Biochemist: The target is a bacterial cupin: MDATSTIFEDNDRVRVTEWRFEPGEETGWHRHELDYTVVPISTGTLTIVDRSGTETLNHMSDGIPYFRYAGAEHNVINRSDSELAFIEIEII

The starting nanobody, with both chains numbered sequentially: QVQLAETGGGLVQPGGARTLSCAASESDLRFYKVGWYRQAPGKPRELVAEISPLGITTYGDSLKGRFTISRDNAANTVNLQMNNLAPEDTALYYCNAKIYRNREGYDYWGQGTQVTVSS

Predicted starting complex, target first:
């Protein structure tokens, strides 16, 4: 079951996407080609599955952003019982 | 399904002002890139102004800063303030709402509202 992505902006400087996950939803496998900042708009824990199948937990706090360098390749899954969402800001 | 309703058109004297409003009843416009377009008789439809969900605005080249687009999320409207109107601004003005969601682009149009500038 795929998470909902909505593009808010896609220009020559930035791509801004909202990601929204009902319980059990996932992004699907993807690689981040750009550096990005995540701004959570809910609090909770997402499960990150990497290329080797290793699972890690990513805890988000509403309104507390974090930054990642390009190159991550993973699937992101909401295994909690609540809707989770964040804004992803990719730097071009 | 997004249904867009334009209001604010009508007859106006040269040099006058008008505010057009685009409203949606079944969709939250804050997630959409919303634009005003116009089409005069015998001419192609052209962009007047567009505002992204982030509030980034783009204006058509011929408008010389006379027009201002703004978003009112509380009212669920996108408004076009038109100042110093001239006969060449006579056209049918359309609201357009675009969203790119789940790798698909969706594009919705209102029926249009007529603005007529006469001397």
């Amino acid at each position: 079951m795929d998470a909902t992505s909505t593009i808010f902006e896609d220009n020559d400087r930035v791509r801004v996407t909202e990601w929204r996950f009902e319980p059990g939803e996932e992004t699907g496998w993807h690689r981040h080609e750009l550096d990005y900042t995540v701004v959570p708009i809910s609090t909770g824990t997402l499960t990150i599955v990497d290329r080797s199948g290793t699972e890690t937990l990513n805890h988000m706090s509403d309104g507390i952003p974090y930054f990642r360098y390009a190159g991550a390749e993973h699937n992101v899954i909401n295994r909690s019982d609540s809707e989770l969402a964040f804004i992803e800001i990719e730097i071009i | 399904q997004v249904q867009l309703a334009e209001t604010g058109g009508g007859l106006v004297q040269p040099g006058g002002a008008r505010t057009l409003s685009c409203a949606a009843s079944e969709s939250d416009l804050r997630f959409y890139k919303v634009g005003w377009y116009r089409q005069a008789p015998g001419k192609p439809r052209e962009l007047v102004a567009e505002i992204s969900p982030l509030g980034i605005t783009t204006y058509g080249d011929s408008l010389k800063g006379r027009f201002t687009i703004s978003r009112d999320n509380a009212a669920n409207t996108v408004n076009l303030q038109m100042n110093n109107l001239a006969p060449e601004d006579t056209a049918l003005y359309y609201c357009n709402a675009k969203i790119y969601r789940n790798r698909e682009g969706y594009d919705y149009w209102g029926q249009g509202t007529q603005v007529t500038v006469s001397s």

Structural biologist: All structures and effects discussed here are computed predictions, judged at the binding interface, rather than measurements.

Biochemist: The first step is Y100R+N102H. In the binder's CDR3, Tyr100 rests against target Ile7 and Asn102 against target Thr4, and their backbones hydrogen-bond to Ile7 and Ser5 respectively. Does this pair reduce predicted binding?

Structural biologist: Yes, sharply, and the variant cannot be placed reliably. The backbone pairing with the target's strand may be disturbed, but I cannot say by which substitution. The starting design remains the current lead.

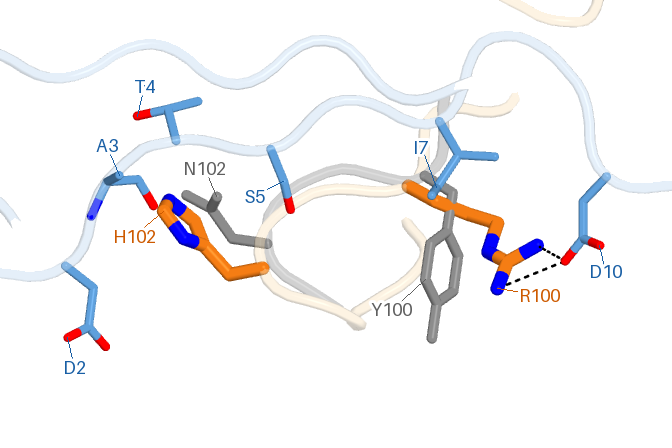
Y100R+N102H near target Thr4, Ser5, Ile7 and Asp10, with old side chains gray, new ones orange and target residues blue. Only one of the repeated predictions is pictured each time, with dashes for its possible hydrogen bonds; a bond that most other predictions lack is treated as absent in the text.

Biochemist: Leu54 in CDR2 lies against target Phe8, Glu9 and Val16. Weaker or stronger in the prediction: the binder with L54I?

Structural biologist: Stronger, so it becomes the current lead. Ile54 touches the same residues. Its branch sits closer to the backbone and may suit this largely hydrophobic patch, though the contacts alone don't explain the gain.

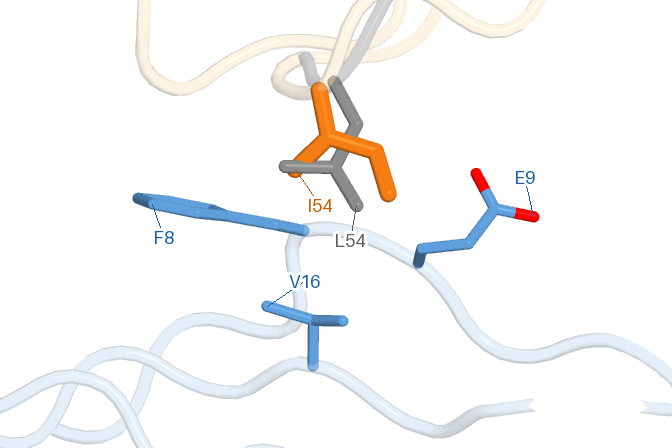
L54I beside target Phe8, Glu9 and Val16.

Biochemist: Phe31 in CDR1 also leans on target Phe8, as Ile54 does. Before I order F31N+I54Y, is it expected to hurt binding?

Structural biologist: Yes, badly, and no dependable binding arrangement emerges. Asparagine gives up an aromatic contact while tyrosine may crowd the patch, and either could be responsible.

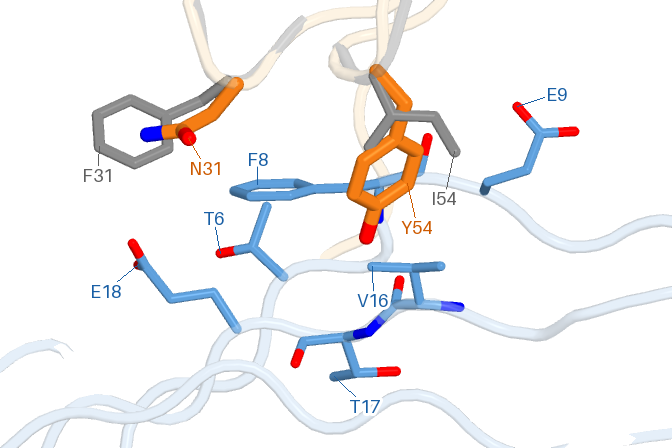
F31N+I54Y laid onto the earlier design's pose, near target Phe8, Glu9, Val16 and Glu18.

Biochemist: Ile99 in CDR3 sits against target Thr6. For I99F, which way does predicted binding move?

Structural biologist: Steeply downward, leaving the binder's position uncertain. A rigid ring is probably too bulky right beside the residues that pair with the target's strand.

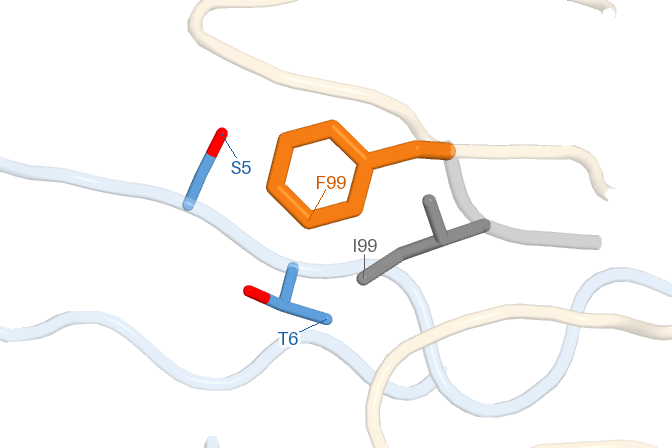
I99F near target Ser5 and Thr6.

Biochemist: In CDR2, Ser52 hydrogen-bonds to target Glu9, and Ile56 rests against that same glutamate. Does S52R+I56A reduce modelled binding?

Structural biologist: Yes, greatly, with no trustworthy placement. Arginine complements the charge but may not fit, and alanine removes most of a contacting side chain. This step cannot separate the two.

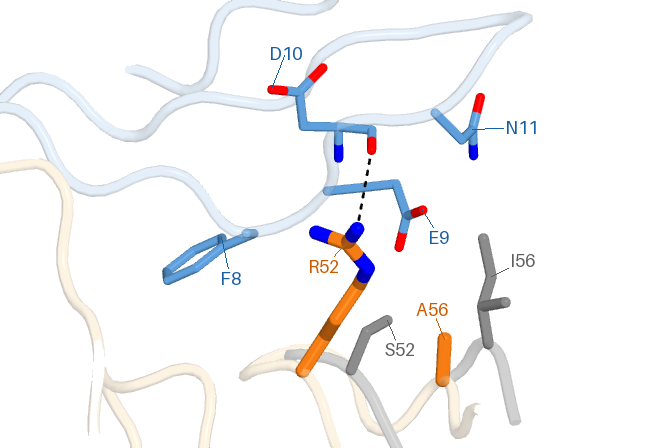
S52R+I56A near target Phe8, Glu9 and Asn11.

Biochemist: Arg30 in CDR1 lies near a like charge, target Arg20. Is the R30K binder predicted to be weaker or stronger?

Structural biologist: Weaker. Lys30 makes no lasting contact with the target. Escaping a repulsion ought to help, so the contacts don't account for this loss.

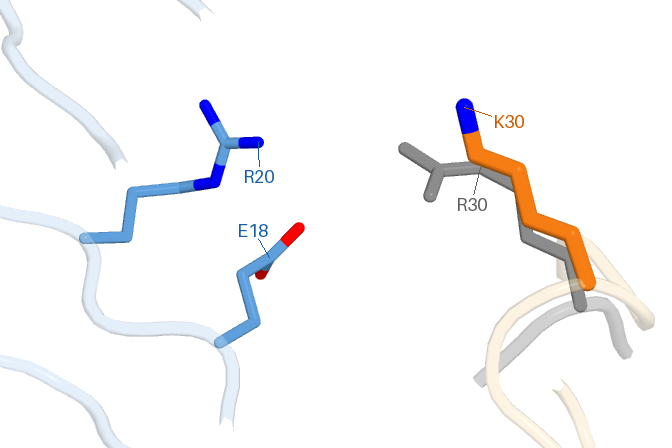
R30K near target Glu18 and Arg20.

Biochemist: Next is F31R+Y100R+R101Q. Phe31 touches target Phe8, Tyr100 pairs with Ile7, and CDR3's Arg101 touches Thr4 and hydrogen-bonds to Thr6. Before this goes on the order sheet, should I expect binding to suffer?

Structural biologist: No, it is predicted to help, and all three join the current lead. Arg31 forms a salt bridge with target Glu18. Arg100 keeps the backbone bond and packing with Ile7 and adds a salt bridge to target Asp10. Gln101 retains the Thr6 hydrogen bond, while Ile54 loses touch with Phe8.

Matching the target's acidic residues plausibly helps, though no single substitution can take the credit. Y100R is tolerated here, which casts suspicion on N102H in the first step, albeit in a different background.

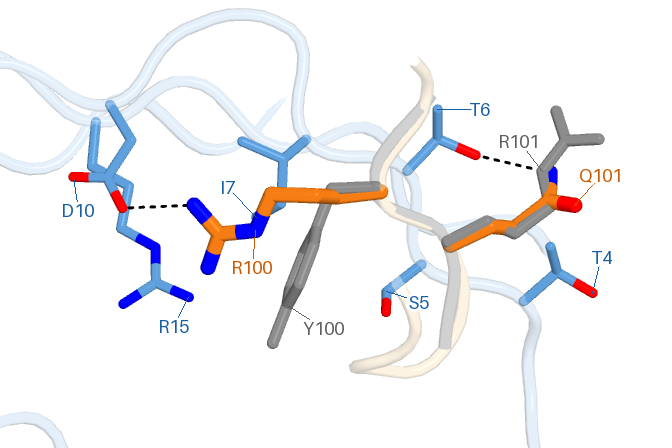
Y100R+R101Q beside target Thr4, Thr6, Ile7 and Asp10.

Biochemist: Pro53 in CDR2 sits against target Phe8. What direction does computed binding take with P53I?

Structural biologist: Far downward. Ile53 still touches Phe8, and Arg31 now does too, but Ser52 loses its bond to Glu9, and Ile54 leaves Glu9 and Val16. Proline's ring probably holds the loop in a shape that positions its neighbors.

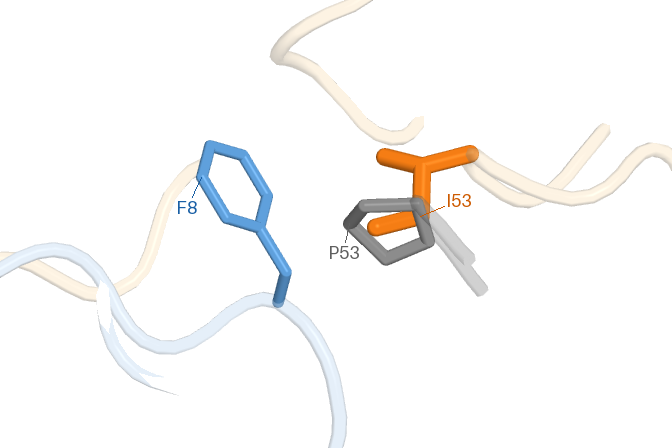
P53I beside target Phe8.

Biochemist: Back in CDR3, Ile99 touches target Thr6, while Gly105 has no consistent target contact. Does I99L+G105E reduce predicted binding?

Structural biologist: No, it increases it, and both are carried forward. Leu99 only grazes Thr6, and Glu105 has no regular partner on the target, so the contacts offer no explanation. An effect on the loop's own shape is possible.

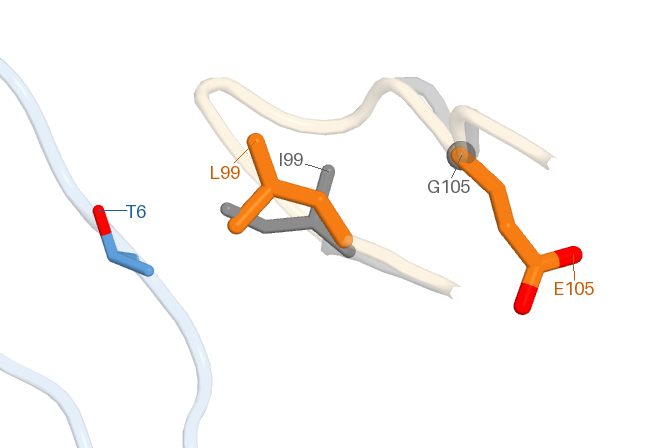
I99L+G105E with target Thr6.

Biochemist: Ser52 bonds to target Glu9, and Ile54 now touches Glu9 and Val16. Weaker or stronger, as modelled: S52N+I54M?

Structural biologist: Much weaker. Asn52 and Met54 keep those contacts, and Arg31 even gains a hydrogen bond to target Thr6. The cause is unclear, though larger or more flexible side chains may fit less snugly.

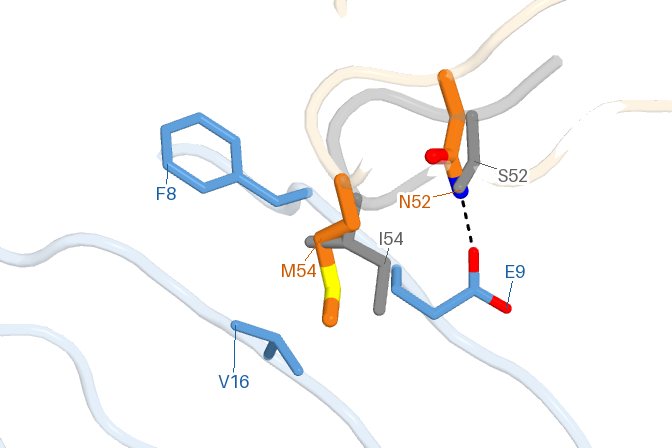
S52N+I54M beside target Phe8, Glu9 and Val16.

Biochemist: Arg31 has its salt bridge to target Glu18, and Ser52 its bond to Glu9. If I order R31N+S52D, is binding predicted to suffer?

Structural biologist: Yes, severely, and the complex has no convincing arrangement. The pair removes a positive charge facing one glutamate and puts a negative charge beside another, both likely unfavorable.

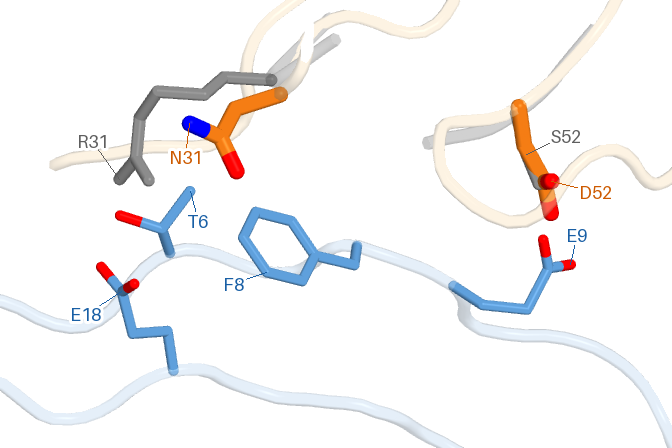
R31N+S52D laid onto the earlier design's pose, near target Phe8, Glu9 and Glu18.

Biochemist: Take Pro53 again, resting on target Phe8. Which way does P53R shift expected binding?

Structural biologist: Strongly downward. Arg53 reaches Phe8, but the Arg31 bridge to Glu18 and the Ile54 contact with Val16 disappear. As with isoleucine, the damage appears at other residues, consistent with a shaping role for proline.

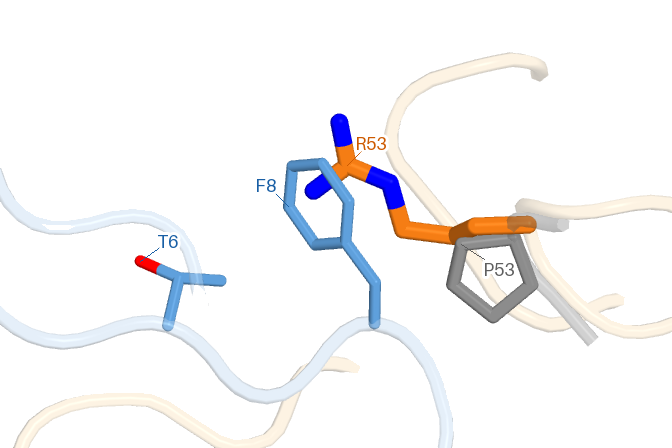
P53R near target Thr6 and Phe8.

Biochemist: Does S52R alone, replacing serine's hydrogen bond to target Glu9, reduce predicted binding?

Structural biologist: Yes, by a lot. Arg52 lies against Glu9 and forms a salt bridge with it, but Ile56 loses its own contact there. I infer that small size matters more at this position than complementary charge.

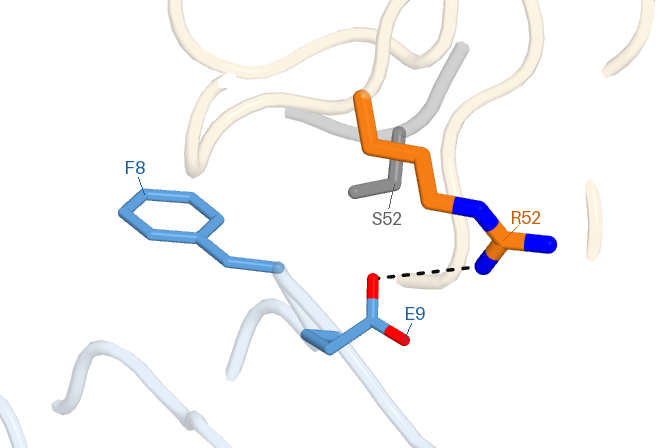
S52R beside target Phe8 and Glu9.

Biochemist: Pro53 touches target Phe8, and Ile56 touches Glu9. With P53F+I56H, is the modelled interaction weaker or stronger?

Structural biologist: Far weaker, without a credible docked position. Losing proline may be enough, given the earlier steps, so this says little about histidine.

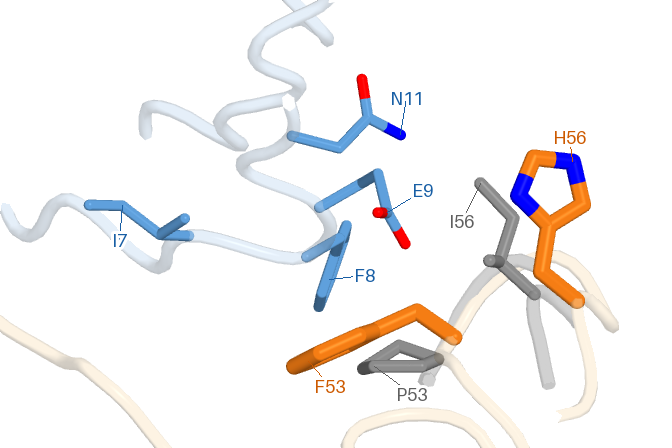
P53F+I56H near target Phe8, Glu9 and Asn11.

Biochemist: Now P53L+I54L+Q101R. Pro53 contacts target Phe8, Ile54 contacts Glu9 and Val16, and Gln101 bonds to Thr6 and, in the current lead, touches Thr4. Before ordering, do the predictions say it hurts?

Structural biologist: Yes, heavily. Leu53 touches Phe8, and Leu54 touches Phe8, Glu9 and Val16. Arg101 meets Thr4 but lacks the Thr6 bond, and Asn102 no longer rests on Thr4. Two substitutions restore starting residues, so I suspect the missing proline most, though it isn't isolated.

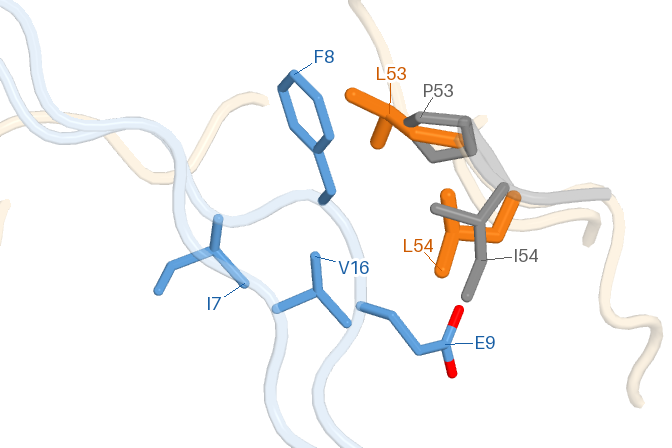
P53L+I54L beside target Phe8, Glu9 and Val16.

Biochemist: Arg100 rests on target Ile7, pairs with its backbone and bridges to Asp10. For R100K, is there any direction to the predicted change?

Structural biologist: No, it is about level, and the current lead keeps arginine. Lys100 preserves only the backbone bond. That suggests the strand pairing matters more than this particular salt bridge, although lysine does retain the positive charge.

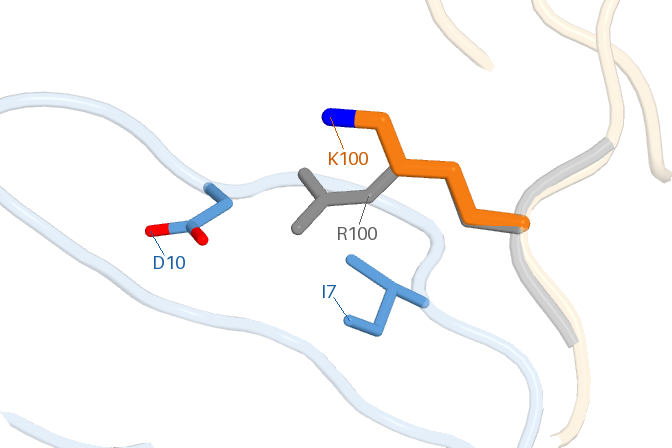
R100K near target Ile7 and Asp10.

Biochemist: Ser52 and Ile56 both meet target Glu9, by hydrogen bond and by packing respectively. Does S52I+I56V reduce computed binding?

Structural biologist: Yes, markedly. Ile52 merely brushes Glu9, Val56 has no persistent contact, and Ile54 loses Val16, although Leu99 settles against Thr6. Removing the hydroxyl and shortening residue 56 probably loosens the hold on Glu9.

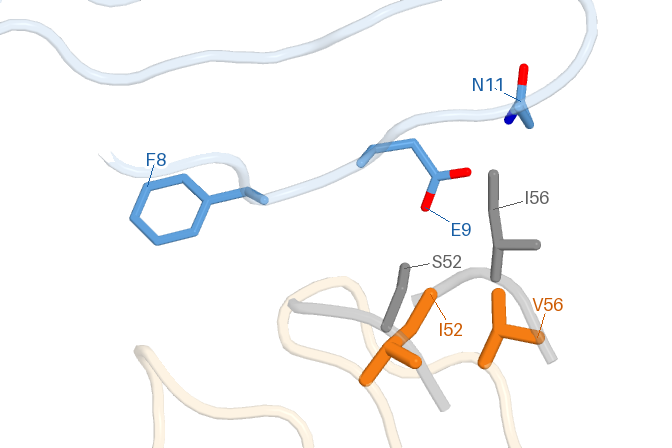
S52I+I56V near target Phe8, Glu9 and Asn11.

Biochemist: Which design comes out best overall?

Structural biologist: The one carrying F31R+L54I+I99L+Y100R+R101Q+G105E. It is predicted to bind far better than the start, with moderate confidence in its interface.

Its sequence is: QVQLAETGGGLVQPGGARTLSCAASESDLRRYKVGWYRQAPGKPRELVAEISPIGITTYGDSLKGRFTISRDNAANTVNLQMNNLAPEDTALYYCNAKLRQNREEYDYWGQGTQVTVSS

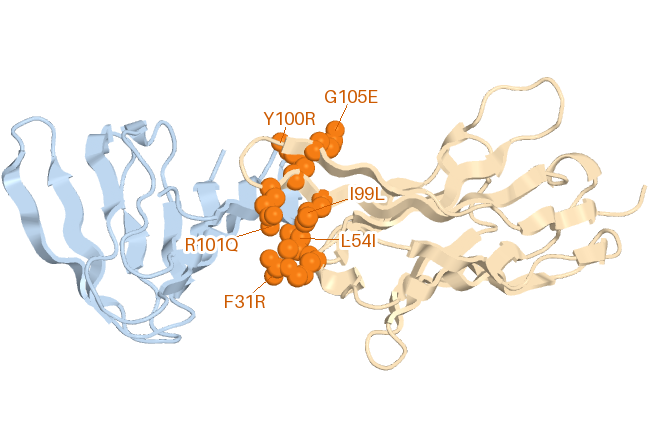
The whole final complex, with the target pale blue, the binder pale orange and side chains that differ from the start as orange spheres.

Biochemist: So what does this target want from a binder?

Structural biologist: The predictions favor a CDR3 that pairs with the target's strand, backbone to backbone, through binder Arg100 to Ile7 and Asn102 to Ser5. Between them, polar Gln101 bonds to Thr6 and touches Thr4. They also favor positive side chains facing the target's acidic residues: Arg31 toward Glu18, and arginine or lysine at 100 near Asp10, though the benefit of those charges is never isolated.

In CDR2, they favor small, hydrogen-bonding Ser52 at target Glu9, rigid Pro53 against Phe8, and branched hydrophobic isoleucines at 54, against Glu9 and Val16, and at 56, against Glu9. Binder position 99 is best kept aliphatic, and position 30 does better with arginine than lysine.

They disfavor replacing Pro53, putting an aromatic ring at 99, and enlarging Ser52, even to gain a salt bridge. Substitutions at 56 and 102 also fare poorly, but only ever appear alongside others, so that warning is less certain.